# Mutations in a nanobody designed against a phage protein

The target is a phage protein, with the sequence: MKLKMHTPDGSVIVESNLVTQFYPDFDSGGELTTIETVSPTGETFSVKVKHSFMQVTGALATAWSVDEKKAEGAAQ

The starting nanobody, numbered sequentially along its chain, is: QLQLVESGGGLVQAGGSMRLSCAASRNTFFNAMGWHRQAPGKQRELVAKISFTGTDYADSVKGRFTISRDNTKNTVYLQMNSLKVEDTAVYYCAARAGPLGPLYWGQGTQVTVSS

All structures and effects on binding described here are computed predictions, not laboratory measurements.

## A97V+L100Y

Carrying A97V+L100Y, the nanobody is predicted to bind more weakly than the starting design, which remains the baseline. In the binder's CDR3, Ala97 rests against target Val19, Thr20 and Trp64, while Leu100 touches target Asn17 and shares a backbone hydrogen bond with it. Both replacements are larger, and a branched valine may crowd its neighbors. The variant cannot be placed reliably on the target, however, so its contacts are unknown.

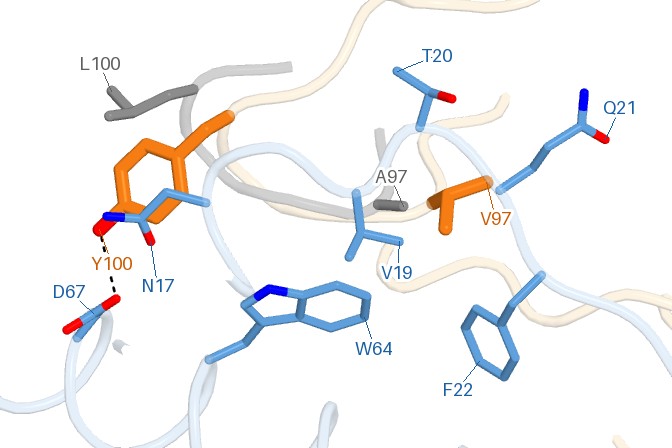
A97V+L100Y near target Asn17, Val19, Thr20 and Trp64, with old side chains in gray, new ones in orange and target residues in blue. Dashes in these pictures mark polar contacts in a single prediction; the discussion ignores those that don't recur across predictions.

## N31S+P99I

N31S+P99I in the binder greatly weakens predicted binding to the target. Asn31 in CDR1 lies against target Trp64 and hydrogen-bonds to target Glu68, and Pro99 in CDR3 contacts target Trp64, Asp67 and Glu68. Serine may be too short to reach the glutamate, but there is no dependable model of the complex, and this design alone cannot separate the two mutations.

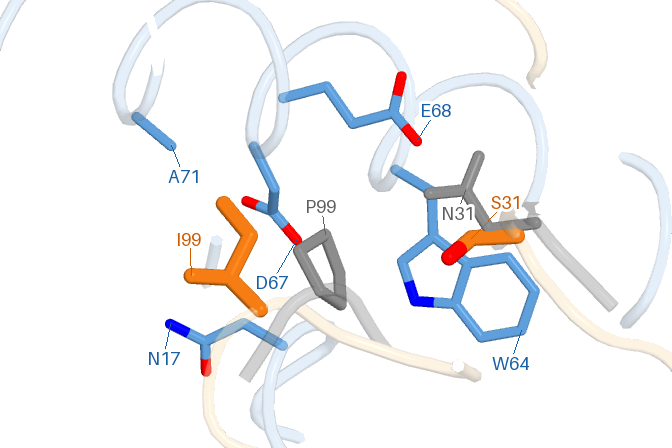
N31S+P99I with target Trp64, Asp67 and Glu68.

## N31V+T53D

The model indicates severely impaired binding for N31V+T53D. Binder Asn31 and Thr53, the latter in CDR2, both hydrogen-bond to target Glu68. A valine side chain cannot make such a bond, and aspartate would bring a negative charge close to the glutamate. Either could explain the loss, although the variant's binding mode is unresolved.

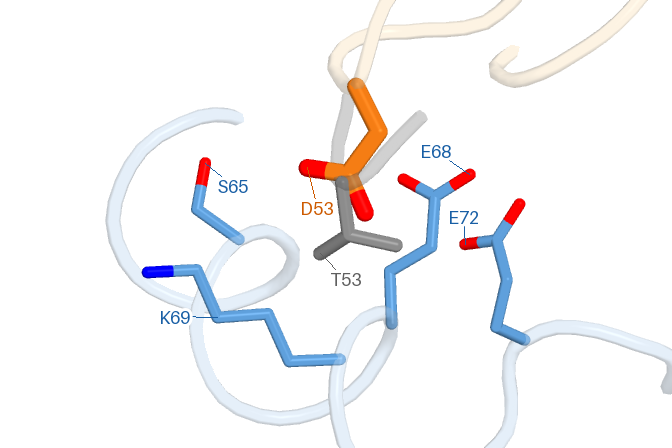
T53D with target Ser65, Glu68, Lys69 and Glu72.

## T28V+L100T

Per the model, T28V+L100T probably impairs recognition of the target severely. Thr28 in CDR1 hydrogen-bonds to the backbone of target Phe22, and valine has a similar shape but no hydroxyl. Threonine at binder position 100 offers less nonpolar surface to target Asn17 than leucine does. With no trustworthy placement of the variant, both explanations remain inferences.

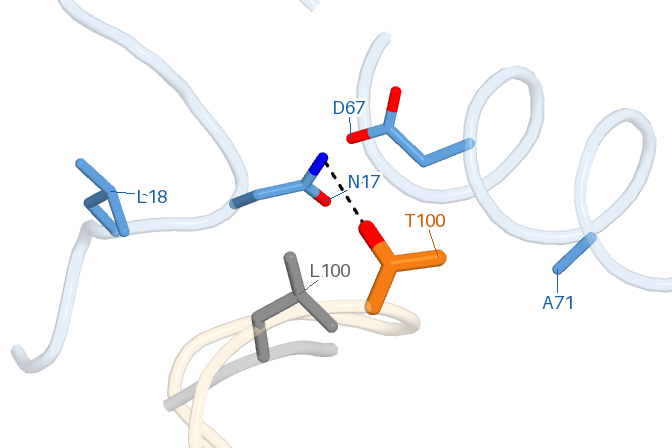
L100T with target Asn17 and Leu18.

## R26S+F29D

The predicted affinity of the R26S+F29D variant comes out behind that of the baseline. In CDR1, Arg26 hydrogen-bonds to target Gln21 and lies along target Tyr23, while Phe29 sits against target Phe22 and Thr57. The new contacts are uncertain, but serine lacks arginine's reach, and aspartate would put a charge on a largely nonpolar patch. The starting design is still the baseline.

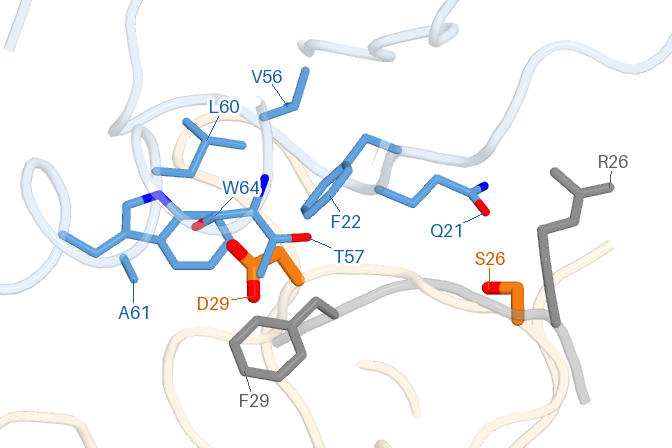
R26S+F29D, superimposed on the baseline pose, with target Gln21, Phe22 and Thr57.

## T53V+P99I

Next to the baseline, the T53V+P99I variant is predicted to bind the target better. Binder Val53 still touches target Glu68 but gives up threonine's hydrogen bond, and binder Ser51 also loses its bond to that glutamate. Binder Ile99 keeps contact with target Asp67 and Glu68, loses it with Trp64, and adds a backbone hydrogen bond to target Asn17. Elsewhere, binder Leu2 meets target Gln21, binder Leu100 reaches target Leu18, and binder Arg26 forms a salt bridge with target Glu36.

Unlike proline, isoleucine has a backbone NH to donate, which plausibly accounts for the new bond. Since P99I is also present in N31S+P99I, that earlier loss more likely reflects N31S, although neither mutation is tested alone. T53V+P99I becomes the baseline.

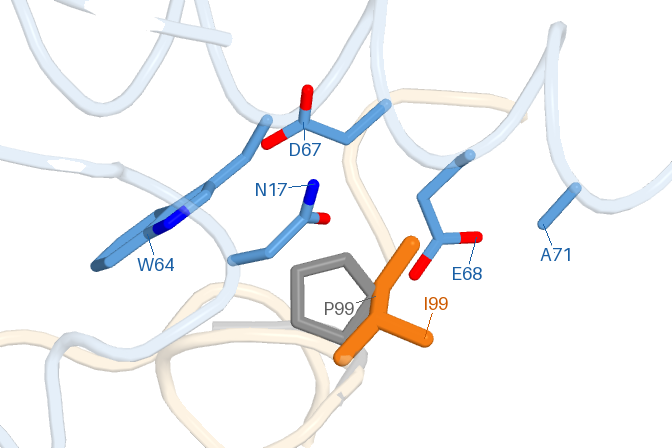
P99I with target Asn17, Trp64, Asp67 and Glu68.

## A32L

Carrying A32L, the nanobody is expected to be a stronger binder than the baseline. Ala32 in CDR1 only grazes target Glu68, and Leu32 makes no consistent target contact, so direct interactions do not explain the gain. Binder Asn27 now touches target Pro24, and binder Ser51 recovers its hydrogen bond to target Glu68. The leucine may therefore act indirectly, by adjusting how the loops sit. A32L is carried forward.

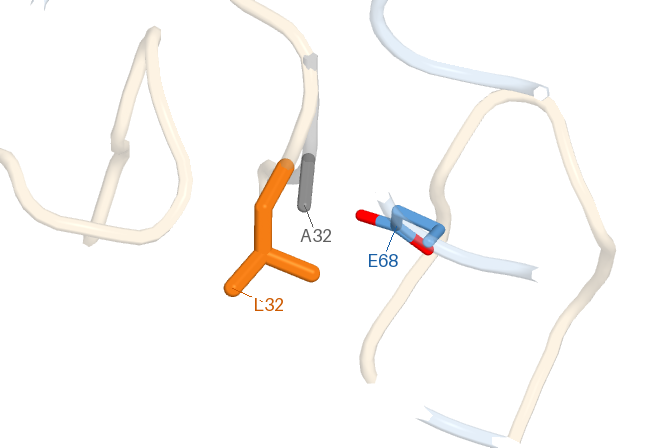
A32L with target Glu68.

## A97P+L100G

A97P+L100G in the binder sharply weakens modelled binding. Pro97 touches target Val19, Thr20 and Trp64 as alanine does, while Gly100 keeps the backbone bond to target Asn17 but loses leucine's packing against Asn17 and Leu18. Two neighboring backbone bonds disappear, from binder Gly98 to target Val19 and from binder Ile99 to target Asn17. Target Glu68 gains a salt bridge with binder Arg96 and loses its bond to binder Ser51. A rigid proline, a flexible glycine or both may disturb the way CDR3 pairs with the target backbone.

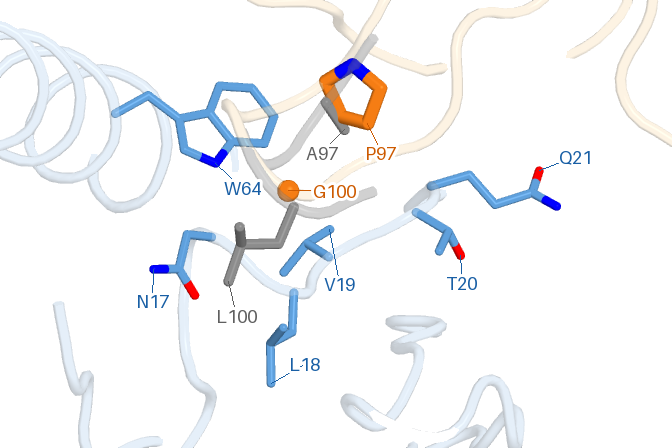
A97P+L100G with target Asn17, Leu18, Val19, Thr20 and Trp64.

## G98A+L100D

Model output for G98A+L100D shows strongly impaired binding. Binder Gly98 and Leu100 make backbone hydrogen bonds with target Val19 and Asn17, respectively. Even a methyl group at position 98 could hinder that close approach, and aspartate is a poor substitute for leucine beside target Leu18. No reliable complex emerges to distinguish these possibilities.

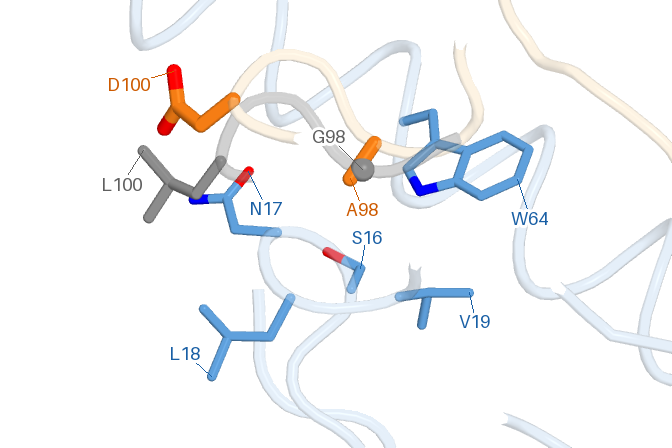
G98A+L100D with target Asn17, Leu18 and Val19.

## R26Q+G98F

According to the model, R26Q+G98F probably causes a large loss of target recognition. Glutamine at binder position 26 can still form hydrogen bonds, but it is shorter than the arginine that reaches target Gln21 and Tyr23. Phenylalanine introduces a bulky ring where binder Gly98 meets the backbone of target Val19. Crowding is a plausible cause, though the variant's position on the target is undetermined.

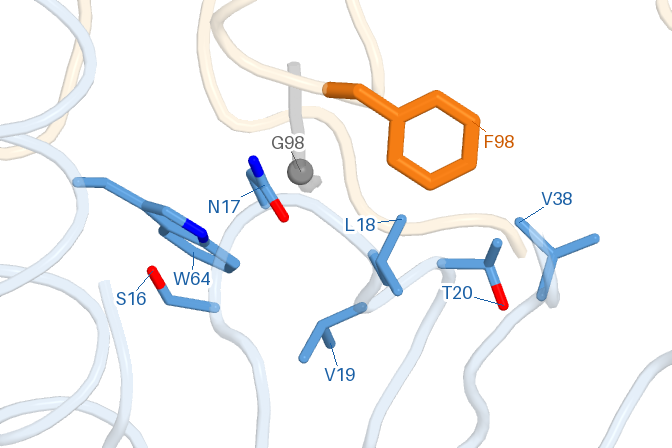
G98F with target Asn17, Leu18, Val19 and Trp64.

## N31W+I99N

The computed affinity of the N31W+I99N variant falls far behind that of the baseline. Binder Asn31 fits against target Trp64 and Glu68 and hydrogen-bonds to the latter, an arrangement that tryptophan may be too large to keep. Asn99 retains a backbone NH but lacks the nonpolar side chain that binder Ile99 lays against target Asp67 and Glu68. The model settles on no clear binding mode.

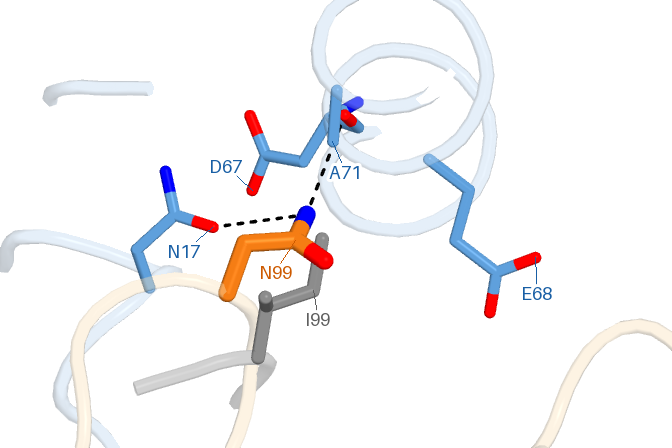
I99N with target Asn17, Asp67, Glu68 and Ala71.

## F52L+V53I

Compared with the baseline, the F52L+V53I variant binds better in the model. Both CDR2 positions keep their partners: Leu52 contacts target Ala61 and Trp64, and Ile53 contacts target Ser65, Glu68 and Lys69. Binder Phe29 additionally reaches target Trp64. The aliphatic pair may fit this helical surface more closely, including the hydrocarbon portions of the glutamate and lysine, but neither mutation can be credited alone. Both join the baseline.

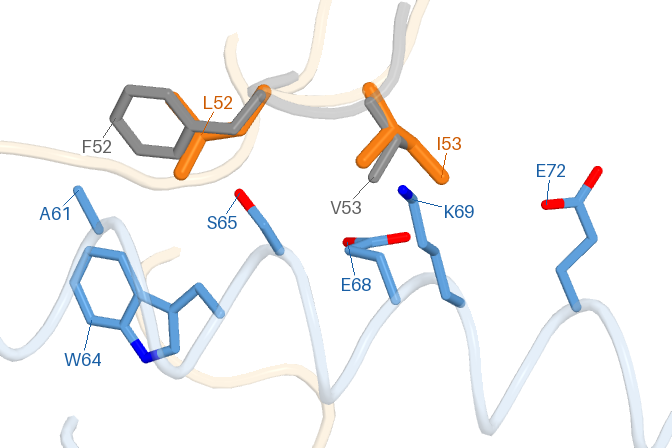
F52L+V53I with target Ala61, Trp64, Ser65, Glu68 and Lys69.

## A97I+G98S

Carrying A97I+G98S, the nanobody is predicted to be a much weaker binder than the baseline. Binder Ala97 nestles among target Val19, Thr20 and Trp64, next to the backbone bond made by binder Gly98. Enlarging both residues may push CDR3 away from the target, although the variant's contacts cannot be assigned.

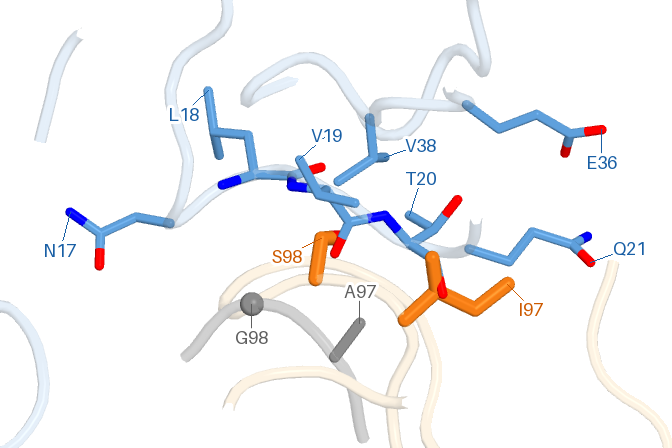
A97I+G98S, superimposed on the baseline pose, with target Leu18, Val19 and Thr20.

## N31G+A97F

N31G+A97F in the binder greatly reduces expected binding. Binder Asn31 and Ala97 both touch target Trp64. Glycine removes the side chain that hydrogen-bonds to target Glu68, and phenylalanine probably needs more room than the alanine site offers. The modelled complex is too uncertain to confirm either effect.

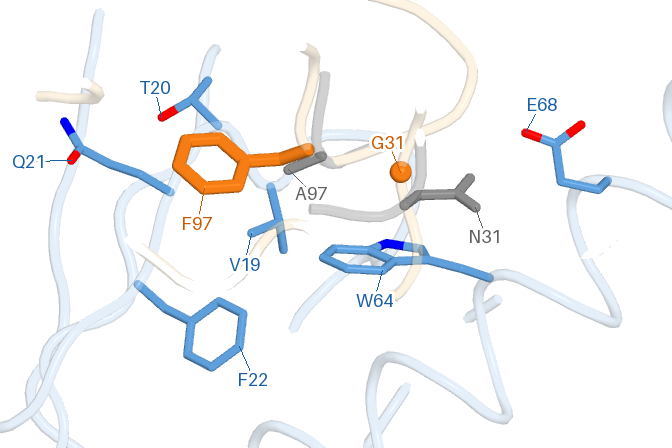
N31G+A97F, superimposed on the baseline pose, with target Val19, Thr20, Trp64 and Glu68.

## F29N

For F29N, the model reports severely impaired binding. Binder Phe29 contacts target Phe22, Thr57 and Trp64, bridging a strand and the helical surface. The variant has no dependable placement, but this single mutation ties the loss to position 29. A small polar amide presumably cannot replace the ring's nonpolar packing.

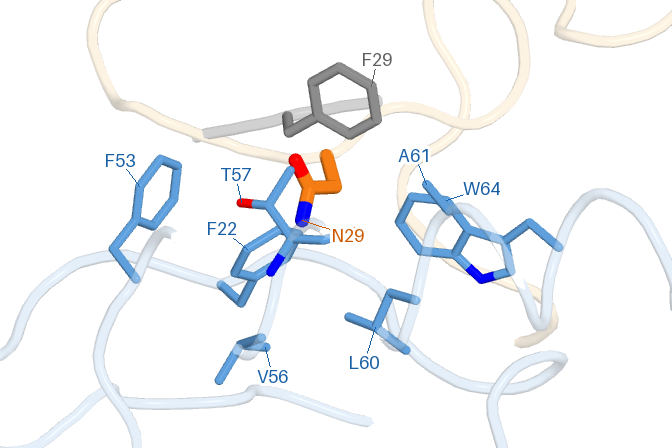
F29N, superimposed on the baseline pose, with target Phe22, Thr57 and Trp64.

## F29V+Y104S

Per the model, F29V+Y104S probably leaves recognition of the target far poorer. Valine keeps binder position 29 nonpolar but may be too short to span target Phe22, Thr57 and Trp64. Tyr104 in CDR3 rests on target Thr20 and hydrogen-bonds to its backbone, which serine is unlikely to reach. The new contacts are unresolved, and the baseline is retained.

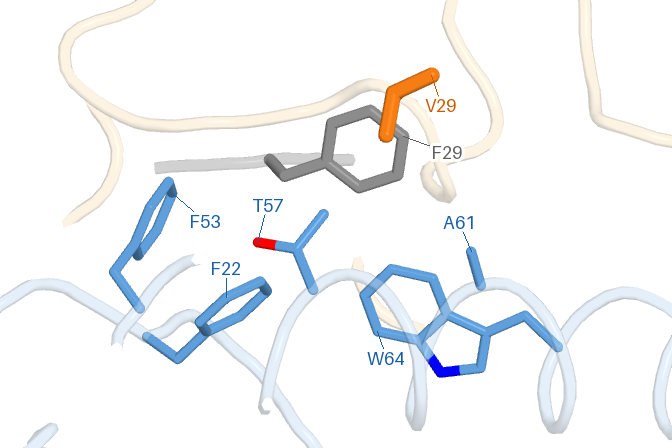
F29V, superimposed on the baseline pose, with target Phe22, Thr57 and Trp64.

## A32L+F52L+V53I+P99I in context

The best design of the series differs from the start by A32L+F52L+T53I+P99I. It is predicted to bind far better than the starting nanobody, and its interface is modelled with confidence.

Its sequence is: QLQLVESGGGLVQAGGSMRLSCAASRNTFFNLMGWHRQAPGKQRELVAKISLIGTDYADSVKGRFTISRDNTKNTVYLQMNSLKVEDTAVYYCAARAGILGPLYWGQGTQVTVSS

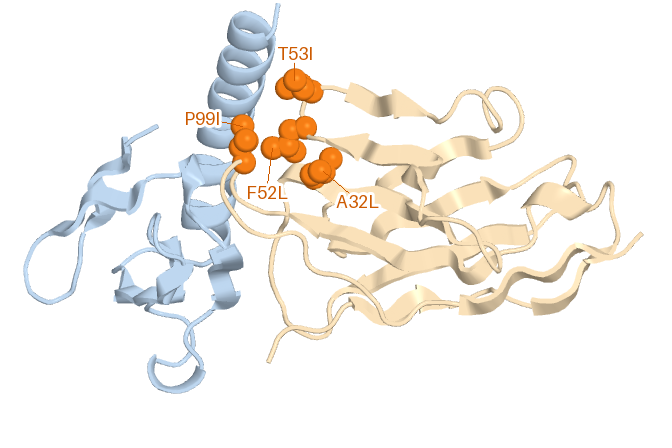
The whole final complex, with the target in pale blue, the binder in pale orange and the side chains of A32L+F52L+T53I+P99I as orange spheres.

The predictions favor a CDR3 that pairs its backbone with target Asn17 and Val19. This goes with small residues at binder positions 97 and 98 (alanine and glycine), followed by the nonpolar Ile99 and Leu100, with Tyr104 against target Thr20. In CDR1, they favor an aromatic Phe29 among target Phe22, Thr57 and Trp64, together with side chains that can hydrogen-bond: Arg26 to target Gln21, Thr28 to the backbone of target Phe22, and Asn31 to target Glu68. Aliphatic residues at binder positions 52 and 53 suit the helical surface, and binder Leu32 appears to help without steady contact.

The predictions disfavor a small polar residue at binder position 29. Less certainly, because these mutations come in pairs, they argue against added bulk at 97 or 98, replacement of Asn31 or Leu100, and negative charge at 29, 53 or 100.